Engineer: The target is the DUF2067 domain-containing protein from Ignisphaera aggregans.

Target sequence: MCRLHVYTGEISLVSDKNIYIERVFSYNCSNPTICLDLLEKIDEELPLEAELIAEFRHNKLVFRVIGLEPKVQASIVRIREYIESYMNTKRLNPQKGIKADELAKIVRKTIPMDVLAEVLRYSLKVNPRVYHSTLYVDLDLDTVIEYARHIAQVMERISHEDYPYGLKKLLLASSSLFNTNISELLNVLKDRNIISEDLELKMPWQDALKVLVEYLSEYGGFS

Starting minibinder: KRRIEIYFEVPGNKKLKEKALKIVEEFLEKGEKKESLKEFLRRLISTLGPGFMKVTELVVRVIR

Analyst: All structures and binding effects here come from computation rather than measurement.

Engineer: Is the binder with E32R, M53L and K54P worse at binding than the starting design?

Analyst: No, it is predicted to be far better, and becomes the current lead. Loop residue Glu32 had no steady contact, whereas Arg32 forms a salt bridge with target Asp43. In helix 3, Leu53 stays peripheral, but Pro54 rests against target Ser123 and Lys125, which Lys54 did not. Binder Pro50 and Phe52 also gain contacts. Charge pairing and a better-seated helix may both contribute.

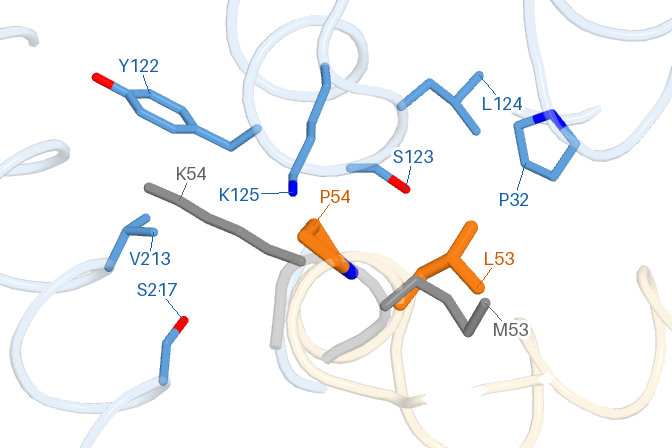
K54P and M53L near target Ser123 and Lys125, with old side chains gray, new ones orange and target residues blue. The close-ups each come from a single predicted structure, whose polar contacts are dashed; a bond that most other predictions lack is treated as absent in the text.

Engineer: Where does P50F stand relative to the current lead?

Analyst: Far behind in the predictions, so Pro50 stays. This helix 3 proline hydrogen-bonds through the backbone to target Ser123 and lies against Tyr147 and Leu177. Phe50 instead meets target Phe178 and Leu216, with a backbone bond to Leu177, while binder Pro54 loses its contacts. In this sequence, the ring seems to unseat the helix.

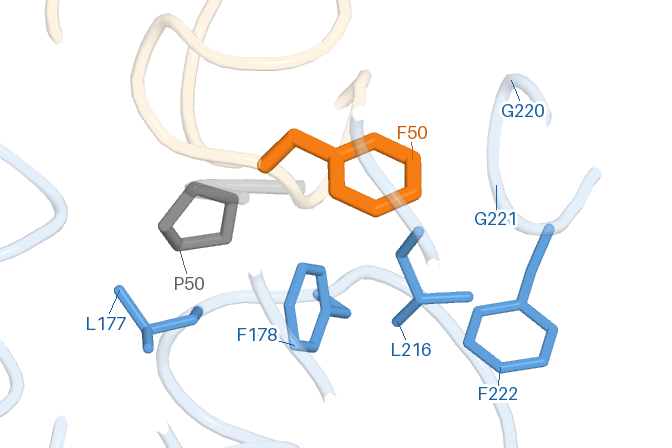
P50F near target Leu177, Phe178 and Leu216, with the old binder laid onto the new pose.

Engineer: Do L37A and R64V make a stronger or weaker binder?

Analyst: A much weaker one, as modelled, and both are dropped. Leu37 in helix 2 covers target Leu36, Leu39 and Glu40, which alanine hardly reaches. Terminal Arg64 hydrogen-bonds to the backbone of target Ile42, Asp43 and Leu46, which valine's side chain cannot do. Binder Arg32 and Arg42 lose salt bridges too. Either mutation could be responsible.

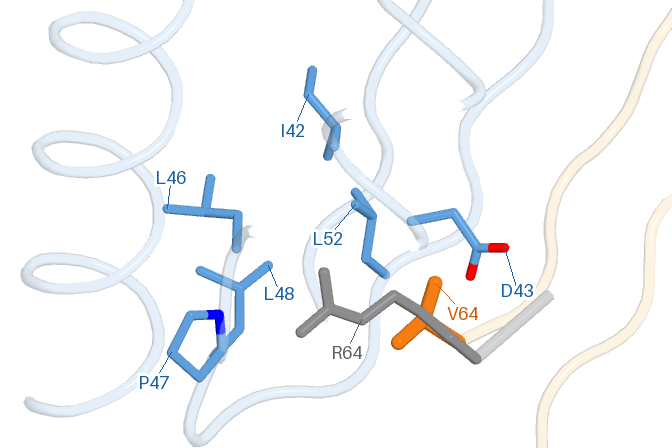
R64V beside target Ile42, Asp43 and Leu46.

Engineer: Is V62I going to bind worse?

Analyst: No, about equally by prediction, so Val62 stays. Both strand 2 residues touch target Leu39 and Asp43 and pair with the Ala54 backbone. The extra carbon appears tolerated, and a new salt bridge from binder Arg32 to target Glu40 brings no evident benefit.

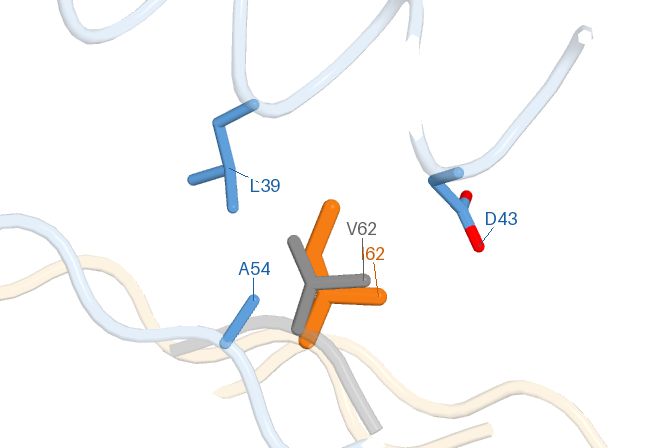
V62I beside target Leu39, Asp43 and Ala54.

Engineer: So if I introduce R2K, does binding go down?

Analyst: No, predicted binding holds steady, and the lead is unchanged. Arg2, in the opening loop, makes a salt bridge and a hydrogen bond with target Asp43, while lysine only grazes it. Those bonds seem dispensable, perhaps because binder Arg32 also pairs with that aspartate.

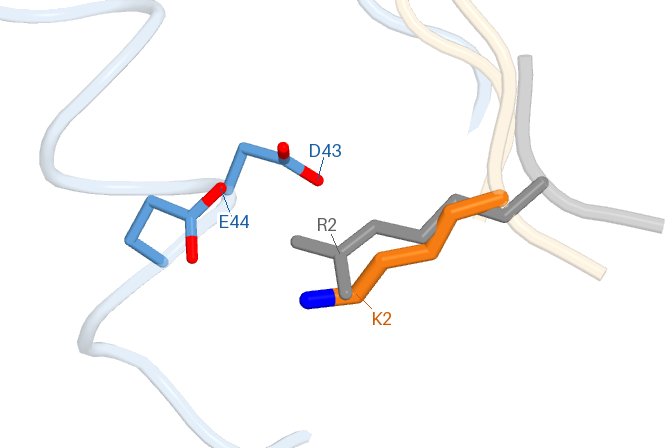
R2K near target Asp43 and Glu44.

Engineer: Good or bad for binding: N13D with F52R?

Analyst: Bad, the predictions say, and neither is kept. Loop residue Asn13 touches target Gly220 and bonds to the Phe222 backbone, but aspartate finds no steady partner. Phe52 in helix 3 lies against target Phe178, Gly220 and Gly221, whereas arginine makes only glancing contact. That patch probably suits a ring better than a charge, though this step cannot separate the mutations.

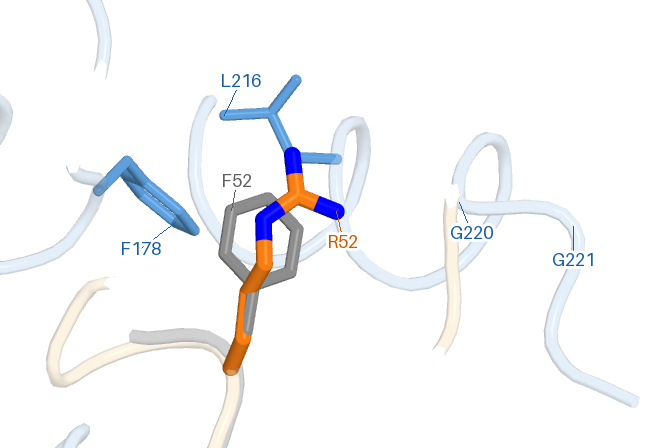
F52R near target Phe178, Gly220 and Gly221.

Engineer: Is the variant with R2Y, L53M and V60L worse than the current lead?

Analyst: Yes, it is predicted to be far worse, and is set aside. Tyr2 gives up the bonds to target Asp43, though losing those was tolerated with lysine. Met53, like leucine, only brushes the target. In strand 2, Leu60 keeps the backbone pairing with target Phe56 but loses valine's contact with Leu39. A poorer strand fit is plausible but unproven.

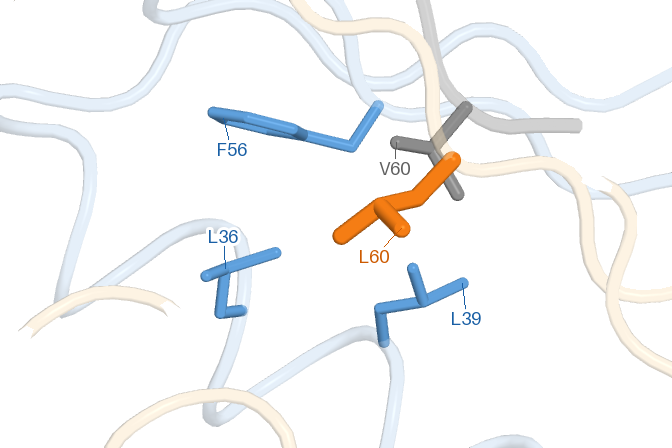
V60L beside target Leu36, Leu39 and Phe56.

Engineer: Where does S46K stand?

Analyst: Level with the current lead in the predictions, so Ser46 remains. This helix 2 position hydrogen-bonds to target Asn179 through the backbone with either residue, which may be why the side chain matters little.

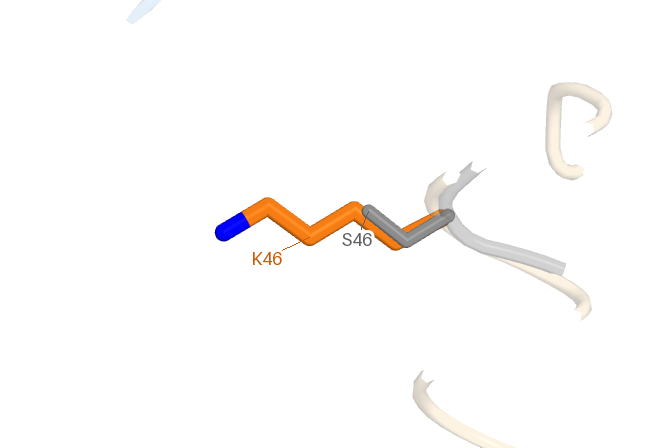
S46K, with no target residue close enough to be drawn.

Engineer: Is the binder with L41Q, V60A and R61K stronger or weaker?

Analyst: Far weaker by prediction, so the lead stands. No reliable bound arrangement emerges, leaving the new contacts unknown. Leu41 in helix 2 had covered target Pro32, Thr33 and Leu36. In strand 2, Val60 had met target Leu36, Leu39 and Phe56, and Arg61 had formed a salt bridge with Glu55. Stripping nonpolar contact from two places may be too much.

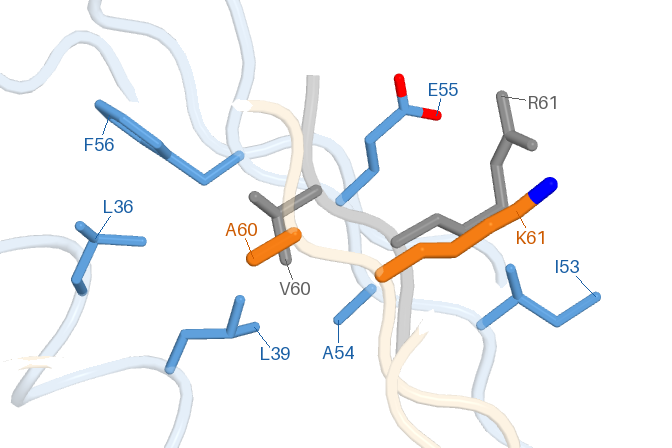
V60A and R61K near target Leu36, Leu39, Glu55 and Phe56.

Engineer: Is K14N going to bind worse?

Analyst: No, it is expected to bind better, and becomes the current lead. Neither lysine nor asparagine at this helix 1 position touches the target steadily, so the contacts do not explain the gain.

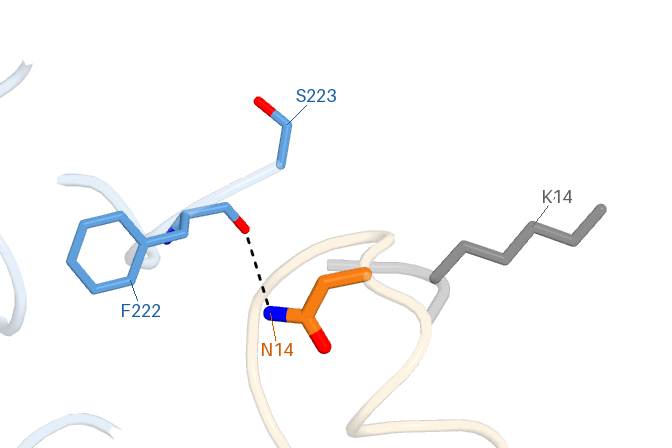
K14N near target Phe222 and Ser223, with the old binder laid onto the new pose.

Engineer: If I introduce I45V, L58I and R64I, does binding go down?

Analyst: Yes, predicted binding drops, and all three are discarded. Position 45 in helix 2 still skims target Tyr147, and position 58 in strand 2 still meets target Phe56. Ile64 keeps the backbone pairing with target Leu52 but loses arginine's bonds to Ile42 and Leu46. That is a likely cost, although binder Val55 and Val60 also lose contacts.

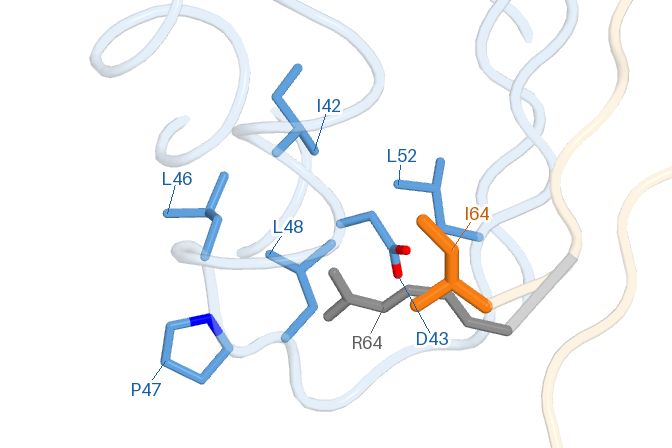
R64I near target Ile42, Leu46 and Leu52.

Engineer: Good or bad: N14K, R32E and P54R?

Analyst: Very bad, as computed, so none carries forward. Lys14 undoes the previous gain. Glu32 forfeits the salt bridge to target Asp43 and brings back a like charge. Arg54 trades proline's contacts with target Ser123 and Lys125 for Tyr122 and Val213, while binder Phe52 leaves target Phe178. New salt bridges elsewhere apparently cannot compensate.

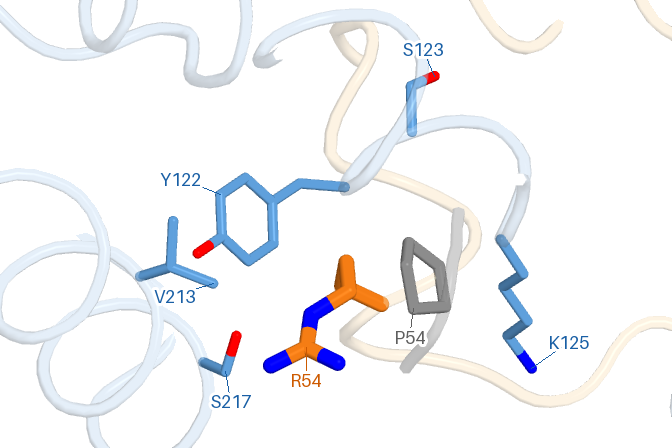
P54R among target Tyr122, Ser123, Lys125 and Val213.

Engineer: Is the variant with G51F and R64Q worse?

Analyst: Yes, far worse in the predictions, and the lead holds. Gly51 in helix 3 shares a backbone bond with target Leu177. Phe51 instead meets target Leu216, Ser217 and Gly220, and the binder shifts, loosening its Pro50 and Phe52. Gln64 bonds to target Asp43 in place of Ile42 and Leu46. Crowding at 51 is plausible, but neither mutation is isolated.

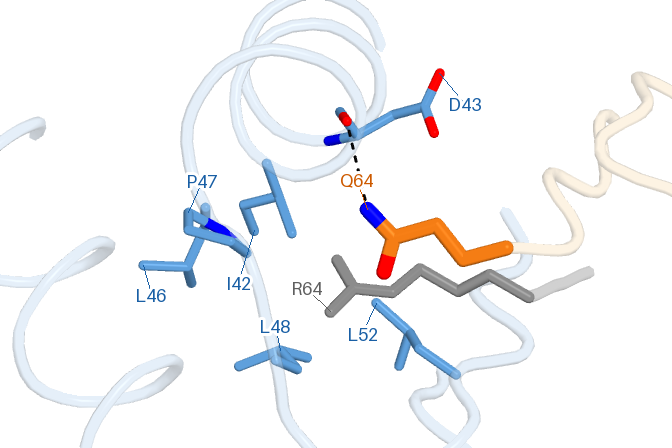
R64Q near target Ile42, Asp43 and Leu46.

Engineer: Where do L41A and P50F together stand?

Analyst: Ahead in the predictions, making this the current lead. Ala41 keeps only target Thr33, while binder Ile45 and Leu53 settle against target Pro32. This time Phe50 preserves proline's contacts with target Ser123, Tyr147, His150 and Leu177, and adds a backbone bond to Leu177. Binder Arg42 loses its salt bridge to target Glu146. Since P50F alone fared badly, the smaller residue at 41 may let the helices accommodate the ring, though Asn14 is also new since then.

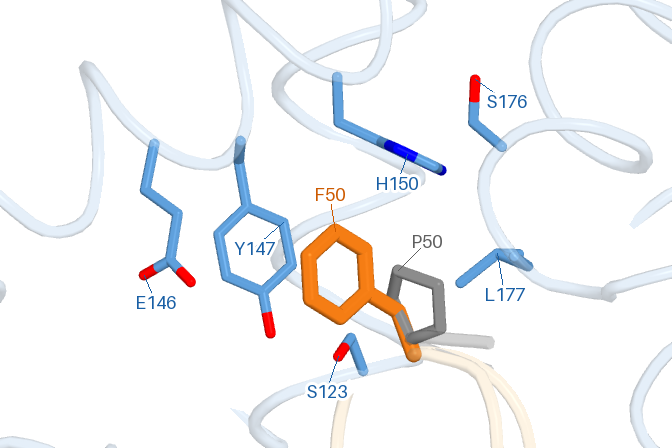
P50F among target Ser123, Tyr147, His150 and Leu177.

Engineer: Is the binder with A41M, R61P and R64K stronger or weaker?

Analyst: Predicted to be much weaker, with no dependable pose, so all three are dropped. Methionine restores bulk where alanine met target Thr33. Proline cannot replace Arg61's salt bridge to target Glu55 and tends to disrupt strands. Lysine may not reproduce Arg64's bonds to target Ile42 and Leu46. Any of these could contribute.

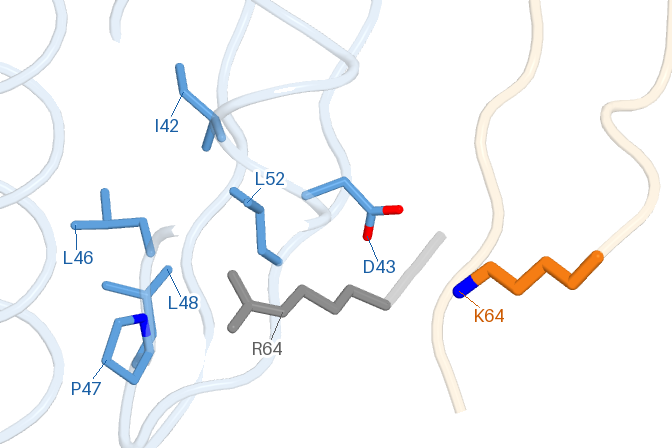
R64K near target Ile42 and Leu46, with the variant laid onto the earlier design's pose.

Engineer: Which design comes out best overall?

Analyst: The one carrying K14N, E32R, L41A, P50F, M53L and K54P, predicted to bind far better than the start.

Final sequence: KRRIEIYFEVPGNNKLKEKALKIVEEFLEKGRKKESLKEFARRLISTLGFGFLPVTELVVRVIR

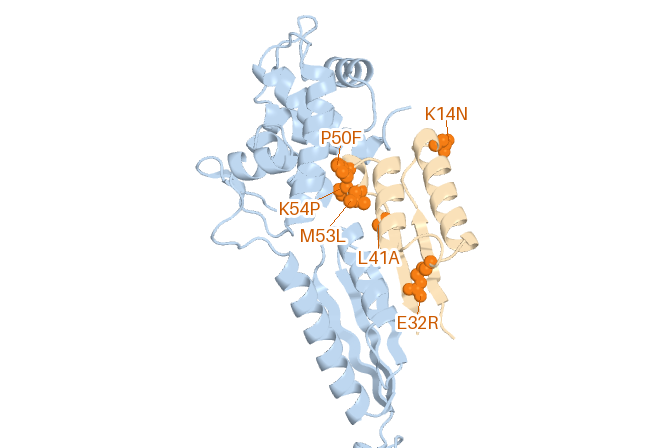
The whole final complex, with the target pale blue, the binder pale orange and side chains that differ from the start as orange spheres.

Engineer: What does this target want from a binder?

Analyst: The predictions favor a strand that pairs with target Leu52, Ala54 and Phe56, carrying valine at binder position 60 and valine or isoleucine at 62 against target Leu39. They favor Leu37 over target Leu36, Arg32 facing the target's acidic Glu40 and Asp43, Arg61 beside target Glu55, and Arg64 bonding to the target backbone.

In helix 3, they favor Gly51 against target Leu177, Phe52 on target Phe178 and Pro54 by target Ser123. Phe50 is favored only alongside Ala41 and Asn14, and Asn14 helps without a steady contact. Position 46 tolerates lysine, as does position 2.

They disfavor designs that replace Arg64, shrink Leu37, change Val60, enlarge Gly51 or put a charge at 52 or 54. Those mutations all came in combinations, so each individual warning remains an inference.